A tryptophan, flanked by valines, isoleucines and a leucine, was the most distinctive residue of this site on an S26 family signal peptidase from Streptomyces. The sequence used may represent a single domain, and the binder was a 93-residue minibinder.

Target sequence: MYEDGARVLVHRGGRIAVGRIVVLERPAPGVTWPLPSVDRAASSRAVAARQWIIKRVAAVPGDPAPLDRVPGLDRTEGSVVPPGRLVLLGDNPTNSYDSRQAGYFPVERVLSTVVGR

Starting binder: HKKTSKYKIVIRAPKKKPGKKNYYLITITRIGGGPPGKITPEEFEQVLKIAIQIIFQFPFDEDDEEEDEEEVEEELEEVEEEVEVEVEVEEQQ

Co-folded model of the target and the binder:
Amino acid sequence: MYEDGARVLVHRGGRIAVGRIVVLERPAPGVTWPLPSVDRAASSRAVAARQWIIKRVAAVPGDPAPLDRVPGLDRTEGSVVPPGRLVLLGDNPTNSYDSRQAGYFPVERVLSTVVGR
Amino acid sequence: HKKTSKYKIVIRAPKKKPGKKNYYLITITRIGGGPPGKITPEEFEQVLKIAIQIIFQFPFDEDDEEEDEEEVEEELEEVEEEVEVEVEVEEQQ
């Protein structure tokens, strides 16, 4: 999928868009976040104290919810991705805990975006 | 037996300037463990996760201002820090 010598940019607070990789705080069991979200202006120490995972954005608020492709999504929330919610998928579907199991992820837990060139 | 590939990760951080966006440029190069060519999504995810954890340890992340701007590839005019790391990741098939 990626060419040798691949170059990517990582920065805090970039635009969350379909196809981009995001860095988000790892949820606790039950898809919960017991601590307040880390602000994008947080110190490096505050960021390093949390655990982070990466996922690819499959849908953003206002997009049609991919209910057929992602069966873990809550159909009672409608056919459109709700405000403040994301559909996130890992690139390794056999070893990824993502929206296929957890449903929607909160936008507020995203710290950084990754853009490939 | 598990097989591994070796990757070189080069992380470049710009010297922070007023009005400049804070970003890190990551270059990922295969240096062993298989033929030259494409990096699988699974290998890329493993390598990128390591790179992200290194970036989060950088002490010069002061203020990040959110700006909506076009993504651009640019040469860093001044580099505050460059880190080079070799990693081995489990190959996926």
């Amino acid at each position: 999928m990626y060419e040798d010598g691949a170059r990517v940019l990582v920065h805090r607070g970039g635009r969350i868009a379909v196809g981009r990789i995001v860095v988000l705080e790892r949820p606790a069991p039950g898809v919960t976040w017991p601590l307040p979200s880390v602000d994008r202006a947080a110190s490096s120490r505050a960021v390093a104290a949390r655990q982070w995972i990466i996922k690819r954005v499959a849908a953003v608020p206002g997009d049609p919810a991919p209910l057929d492709r992602v069966p873990g999504l809550d159909r009672t929330e409608g056919s459109v991705v709700p405000p403040g919610r994301l559909v996130l998928l890992g690139d390794n579907p056999t070893n990824s805990y993502d929206s296929r199991q957890a449903g929607y992820f909160p936008v507020e837990r995203v710290l950084s975006t990754v853009v490939g060139r | 037996h598990k097989k591994t590939s070796k990757y070189k990760i080069v992380i470049r951080a710009p010297k922070k300037k007023p009005g400049k966006k804070n970003y890190y440029l990551i270059t990922i190069t295969r240096i062993g463990g298989g033929p030259p060519g494409k990096i699988t999504p699974e290998e890329f995810e493993q390598v990128l996760k390591i790179a992200i954890q290194i970036i989060f340890q950088f002490p010069f992340d002061e203020d990040d201002e959110e700006e909506d701007e076009e993504e651009v590839e640019e040469e860093l005019e001044e580099v505050e820090e460059e880190v080079e790391v070799e990693v081995e990741v489990e190959e996926q098939q």

Structures and outcomes alike were computed, not measured: the effect of each mutation was inferred from how a model rated the predicted interface.

At the start, the binder's second strand paired with the target backbone from Gly5 to Val10. The binder's helix laid Leu48, Ile52, Ile55 and Phe56 on a hydrophobic patch that included target Val10, Val23, Ile54 and that tryptophan, Trp52. An acidic binder loop ran past target arginines. Each variant was made from the best design so far, initially this one, and compared with it.

The first variant, p.Glu66Asp, left predicted binding unchanged. In the acidic loop, Glu66 had formed a salt bridge with target Arg40, whereas the shorter aspartate found no steady partner. That bridge appeared dispensable, and the mutation was not kept.

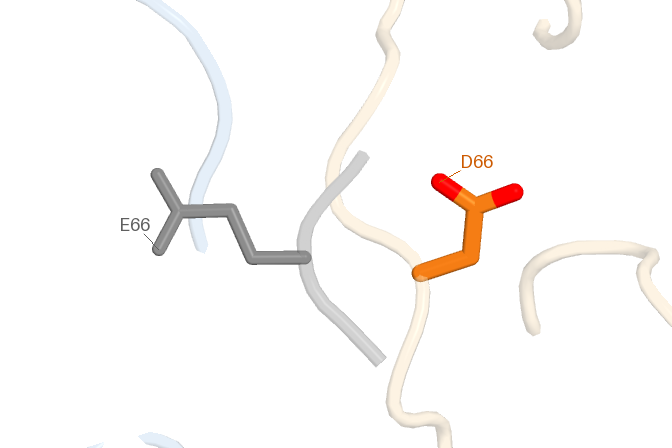
The p.Glu66Asp site, with the old side chain gray and the new one orange; target residues, blue in close-ups, were too distant to be drawn. Dashes in these pictures mark polar contacts in a single prediction; the description keeps to bonds found in a majority of the models.

With p.Gln92Glu, the design scored about level with the start. Near the binder's C-terminus, Gln92 had only grazed target Asn92, and the glutamate made no lasting contact, so little was at stake.

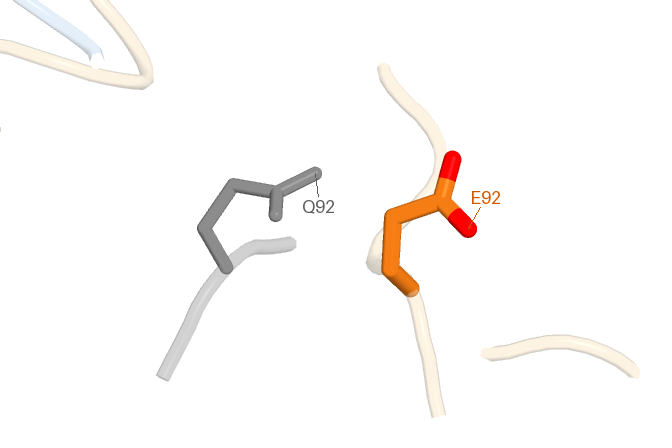
The p.Gln92Glu site, with no target residue near enough to draw.

Combining p.Lys3Pro, p.Asp63Glu and p.Glu65Asp made no appreciable difference to predicted binding. Positions 3, in the first strand, and 63, in the loop, had no steady hold on the target before or after. Shortening Glu65 removed only a marginal contact with target Arg40.

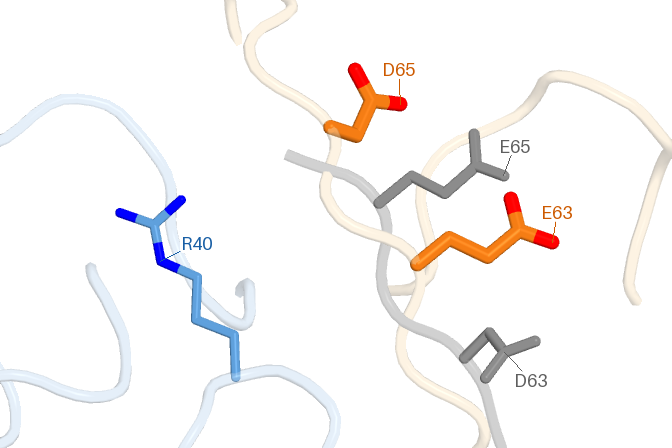
Mutations p.Asp63Glu and p.Glu65Asp, shown with target Arg40.

A variant carrying p.Tyr24Lys, p.Glu65Asp and p.Glu71Gln was expected neither to help nor to hurt. Lys24 preserved the tyrosine's backbone hydrogen bond to target Val10, as strand pairing can with many side chains. Asp65 again drifted from target Arg40, and Gln71 brushed target Leu9. New contacts from binder Gln53 and Phe60 brought no net gain, and the starting design remained the reference.

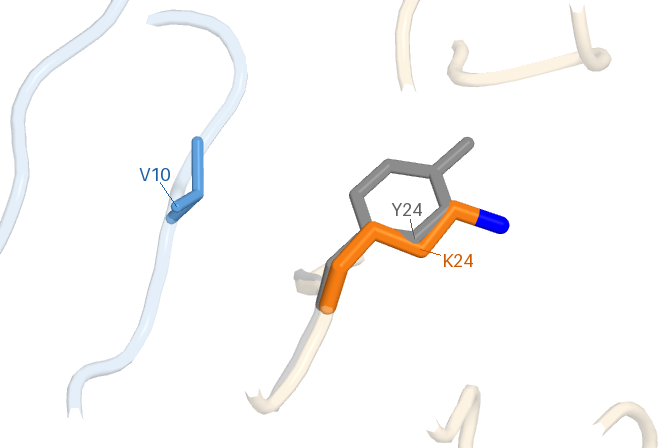
Mutation p.Tyr24Lys beside target Val10.

Predicted binding was also unchanged by p.Glu65Arg. The glutamate's faint contact with target Arg40 disappeared and the arginine formed no steady replacement. Tolerance of a charge reversal suggested that this loop position contributed little.

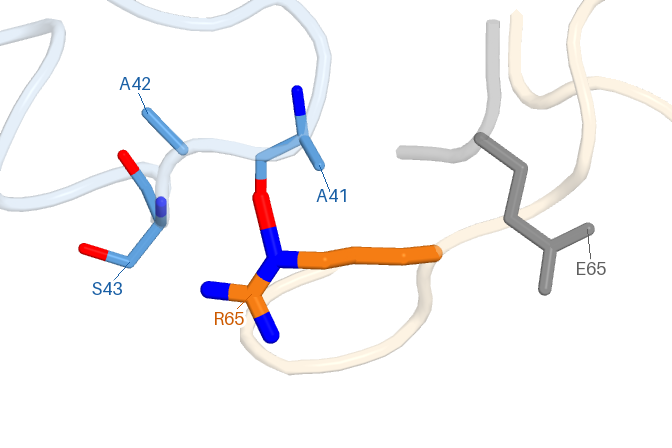
Mutation p.Glu65Arg with target Ala41, Ala42 and Ser43.

Together, p.Tyr24Lys, p.Pro41Phe, p.Leu48His and p.Asp64Glu greatly reduced predicted binding. The complex could not be placed with confidence, so only the old contacts offered clues. Lys24 had already been tolerated, and Asp64 had scarcely reached target Arg40. In the helix, Pro41 had rested on target Met1, and Leu48 against target Ile21 and Ile54. A polar histidine among those isoleucines was a plausible cause, although the bulky Phe41 could have contributed. The variant was discarded.

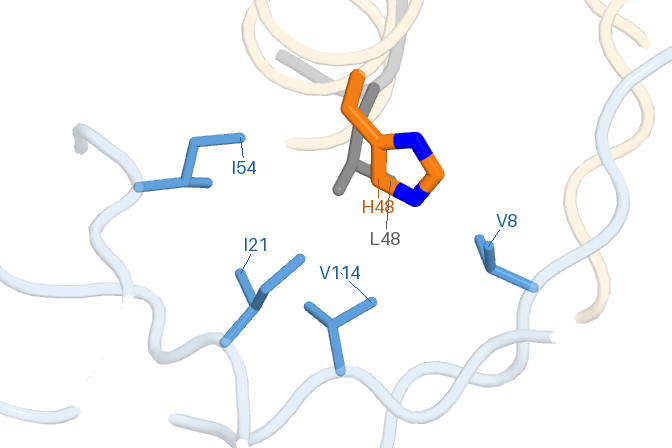
Mutation p.Leu48His among target Val8, Ile21, Ile54 and Val114.

The set p.Pro41Met, p.Glu45Arg, p.Glu71Tyr and p.Gln92Thr scored below the best design so far. No reliable pose emerged. Glu71 and Gln92 had been peripheral, while Pro41 had touched target Met1 and Glu45 had lain against target Ile54. The two helix mutations were therefore the likelier suspects, but their effects could not be separated.

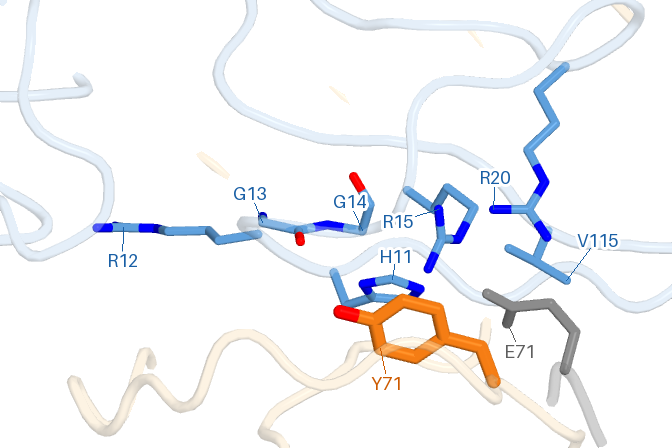
Mutation p.Glu71Tyr with nearby target residues, including His11, Arg15, Arg20 and Val115.

Introducing p.Phe44Tyr, p.Phe56Thr and p.Glu65Tyr was expected to hurt. The binding geometry again became uncertain. Phe56 had spanned target Val23, Val47, Trp52 and Leu111, a nonpolar surface that a small, polar threonine would cover poorly. Position 65 had been forgiving, but the hydroxyl added to Phe44, which had packed against target Tyr2, might also have mattered.

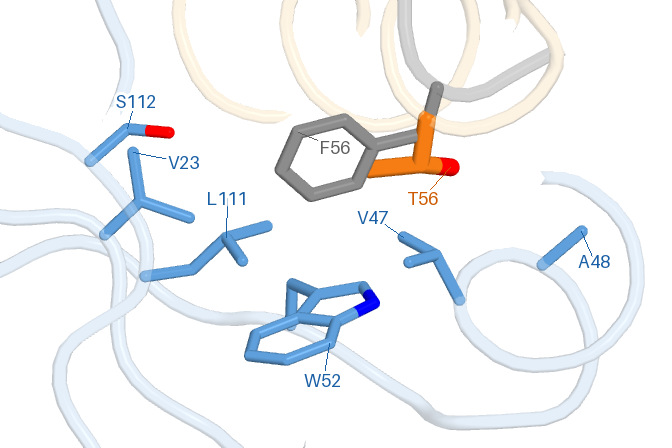
Mutation p.Phe56Thr facing target Val23, Val47, Trp52 and Leu111.

After p.Glu62Asp, p.Asp64Gln and p.Glu66Gln, predicted binding stayed about the same. Asp62 settled against target Arg40 and Ala41, though close to the like charge of target Asp39. Both glutamines lost touch with target Arg40, again suggesting that the Glu66 salt bridge was expendable. None of these loop mutations was retained.

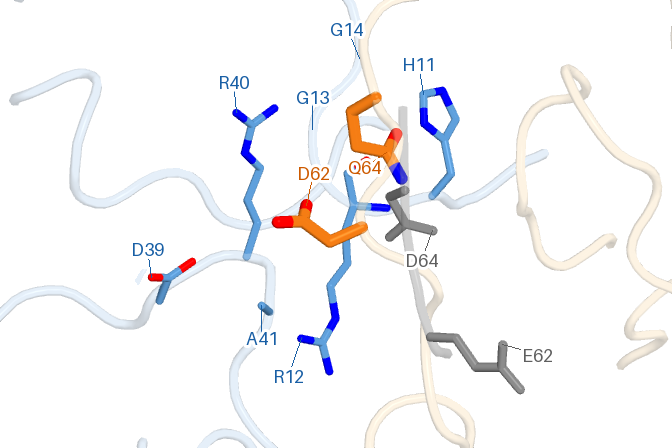
Mutations p.Glu62Asp and p.Asp64Gln with target residues including Asp39, Arg40 and Ala41.

On its own, p.Tyr24Met scored much like the starting design. Methionine, like tyrosine and lysine, maintained the backbone hydrogen bond to target Val10, so this strand position seemed to work mainly through its main chain. A new salt bridge from binder Glu62 to target Arg12 brought no evident benefit.

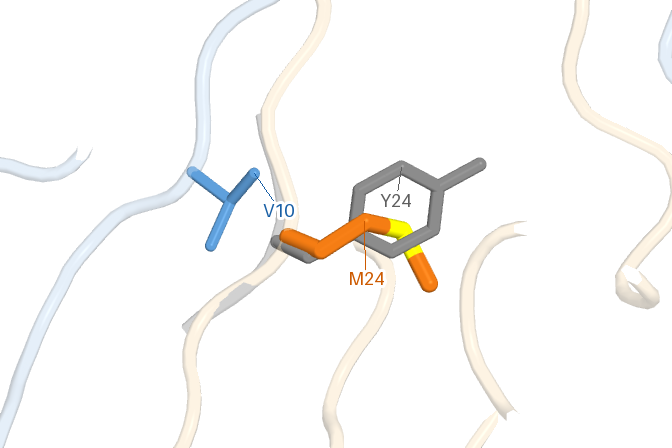
Mutation p.Tyr24Met beside target Val10.

The variant with p.Ile26Pro, p.Glu62Gln and p.Val72Ser scored far below the best design so far. It yielded no trustworthy pose. Ile26 had hydrogen bonded to the backbone of target Val8 and packed against Val8 and Val10. Proline lacks an amide hydrogen and fits poorly within a paired strand, making it the likeliest cause. The other two positions had made only glancing contacts, with target Ala41 and Leu9 respectively.

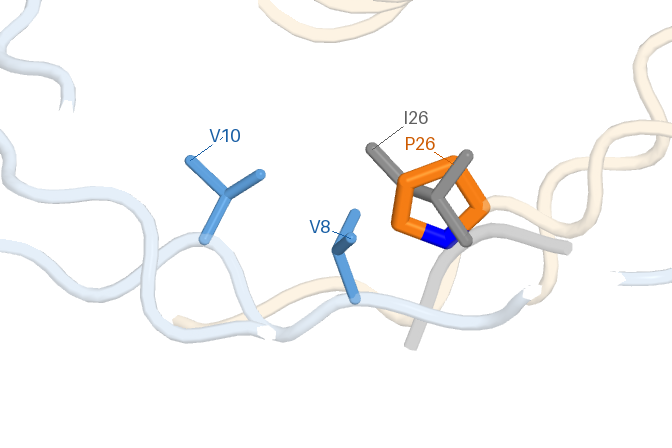
Mutation p.Ile26Pro opposite target Val8 and Val10.

Predicted binding held steady with p.Lys38Arg, p.Phe58Tyr, p.Glu65Ser and p.Glu71Gln. Arg38 kept the positive charge but lost the lysine's salt bridge to target Glu3, and Tyr58 gave up a backbone hydrogen bond to target Ser44. Ser65 and Gln71 made little or no contact. These loop interactions seemed not to be essential, and the starting design still stood.

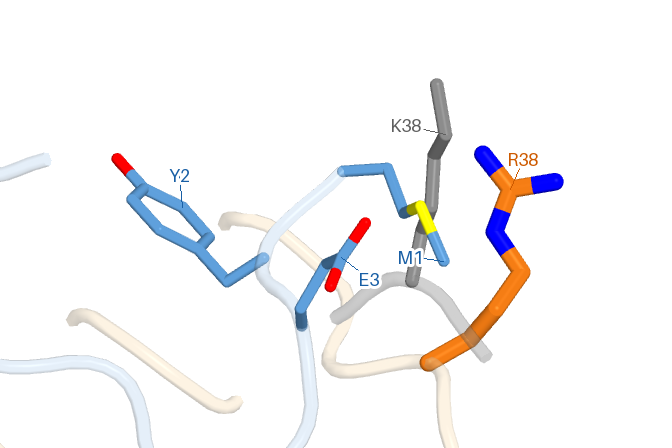
Mutation p.Lys38Arg near target Met1, Tyr2 and Glu3.

The single mutation p.Phe60Tyr greatly improved predicted binding. Phe60 had made no steady contact from its loop, but Tyr60 packed against target Arg12, Arg40 and Ala41. An aromatic ring can lie against arginine side chains, and the hydroxyl probably suited these polar surroundings better than a bare ring. Binder Asn22 also gained a backbone hydrogen bond to target Arg12, extending the strand pairing, although some packing along that strand was lost. This became the best design so far.

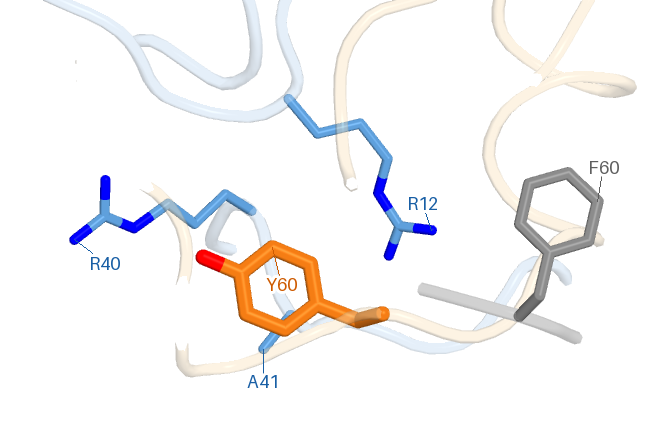
Mutation p.Phe60Tyr against target Arg12, Arg40 and Ala41.

On that background, p.Ile26Val, p.Thr29Arg, p.Phe56Ile and p.Glu73Asp reduced predicted binding. Val26 preserved the backbone pairing but packed on target Val8 instead of Val10. Arg29 leaned on target Gly5, and Asp73 lost the salt bridge to target Arg117. Phe56 had by then been reaching target Arg12, Arg40, Ser44, Val47 and Leu111, whereas Ile56 met only Val47 and Ala48. Along with the earlier threonine, this suggested a need for a large ring at position 56, though neither substitution was tested alone. The variant was dropped.

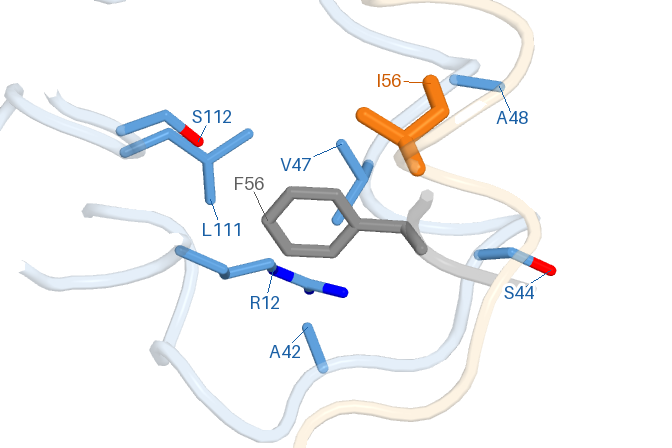
Mutation p.Phe56Ile with target residues including Arg12, Val47, Ala48 and Leu111.

The combination of p.Val10Lys, p.Pro36Asn, p.Pro41Asn and p.Lys49Leu was expected to help. Binder positions 10 and 36 had no steady target contact in either form. Where Pro41 had simply rested against target Asp91, Asn41 hydrogen bonded to the backbones of target Met1 and Asp91 and packed on Tyr2. Lys49 had hydrogen bonded to the backbone of target Trp52 but sat near the like charge of target Arg26. Leucine removed that charge and packed against Trp52 and Ile54. Either helix mutation could have accounted for the gain, and all four were carried forward.

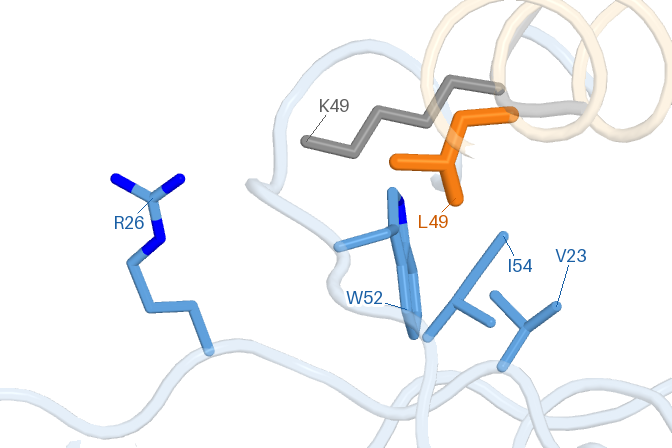
Mutation p.Lys49Leu with target Val23, Arg26, Trp52 and Ile54.

Adding p.Asn22Pro, p.Thr29Ile, p.Ile39Leu and p.Leu49Ser sharply reduced predicted binding. Pro22 lost the backbone hydrogen bond to target Arg12, and the small, polar Ser49 hardly reached target Trp52 and no longer packed on Ile54. Ile29 and Leu39 reproduced their predecessors' contacts, though binder Ile28 lost its bond to target Ala6. Frayed strand pairing and weaker hydrophobic packing probably both contributed, and the preceding design was retained.

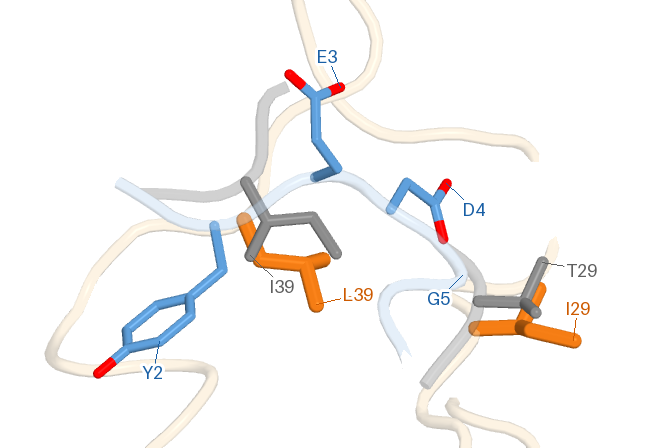
Mutations p.Ile39Leu and p.Thr29Ile along target Tyr2, Glu3, Asp4 and Gly5.

With p.Glu69Ile, p.Val72Met and p.Glu77Trp, the variant scored above the best design so far. Ile69 traded packing on target Leu9 and Val115, and a salt bridge to Arg20, for a backbone hydrogen bond to target His11. Val72 had touched only target Leu9, while Met72 also covered Val8 and Val115 and hydrogen bonded through its backbone to Arg7. Trp77, in the third strand, exchanged a salt bridge with target Arg7 for packing on Leu9. Better burial of this nonpolar surface was a reasonable explanation, especially as binder Asp68, Glu70 and Glu74 supplied salt bridges to those arginines. No single mutation could be credited, and all three were kept.

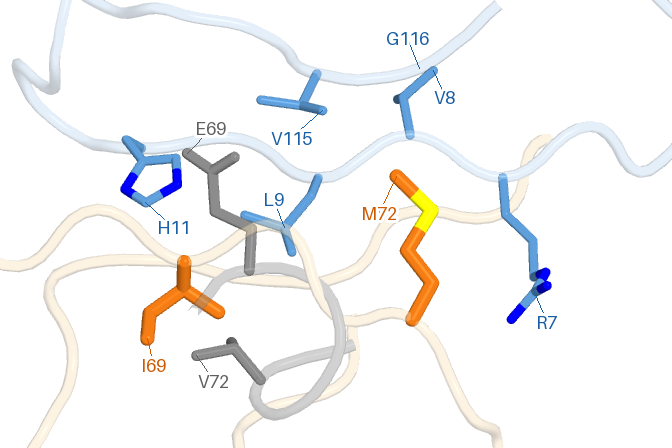
Mutations p.Val72Met and p.Glu69Ile with target residues including Arg7, Val8, Leu9, His11 and Val115.

That variant was the best overall, scoring far above the start with a confidently predicted interface. It carried p.Val10Lys, p.Pro36Asn, p.Pro41Asn, p.Lys49Leu, p.Phe60Tyr, p.Glu69Ile, p.Val72Met and p.Glu77Trp.

Final binder: HKKTSKYKIKIRAPKKKPGKKNYYLITITRIGGGPNGKITNEEFEQVLLIAIQIIFQFPYDEDDEEEDIEEMEEELWEVEEEVEVEVEVEEQQ

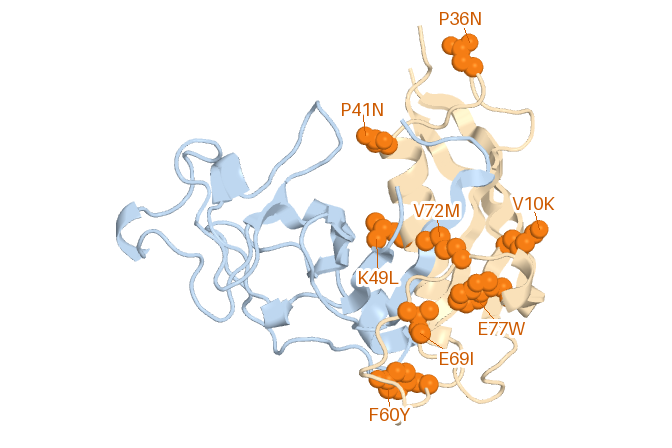
The final complex, with the target pale blue, the binder pale orange and side chains that differed from the start as orange spheres.

The predictions favored a binder that paired its backbone, through positions 22 to 28, with the target strand from Gly5 to Arg12, with the side chain at position 24 fairly free to vary. On the helix, they favored leucines at 48 and 49 against target Ile54 and Trp52, a large aromatic at 56 over target Val47 and Leu111, and a hydrogen-bonding asparagine at 41. Tyrosine at 60, against target Arg12 and Arg40, was the only gain traced to a single mutation. Larger nonpolar residues at 72 and 77, covering target Leu9, were favored as part of a group. Adjusting the acidic residues at 62 to 66 offered little. The mutations to avoid, judging from variants that each carried several, were proline at 22 or 26, histidine at 48, serine at 49 and anything smaller than phenylalanine at 56.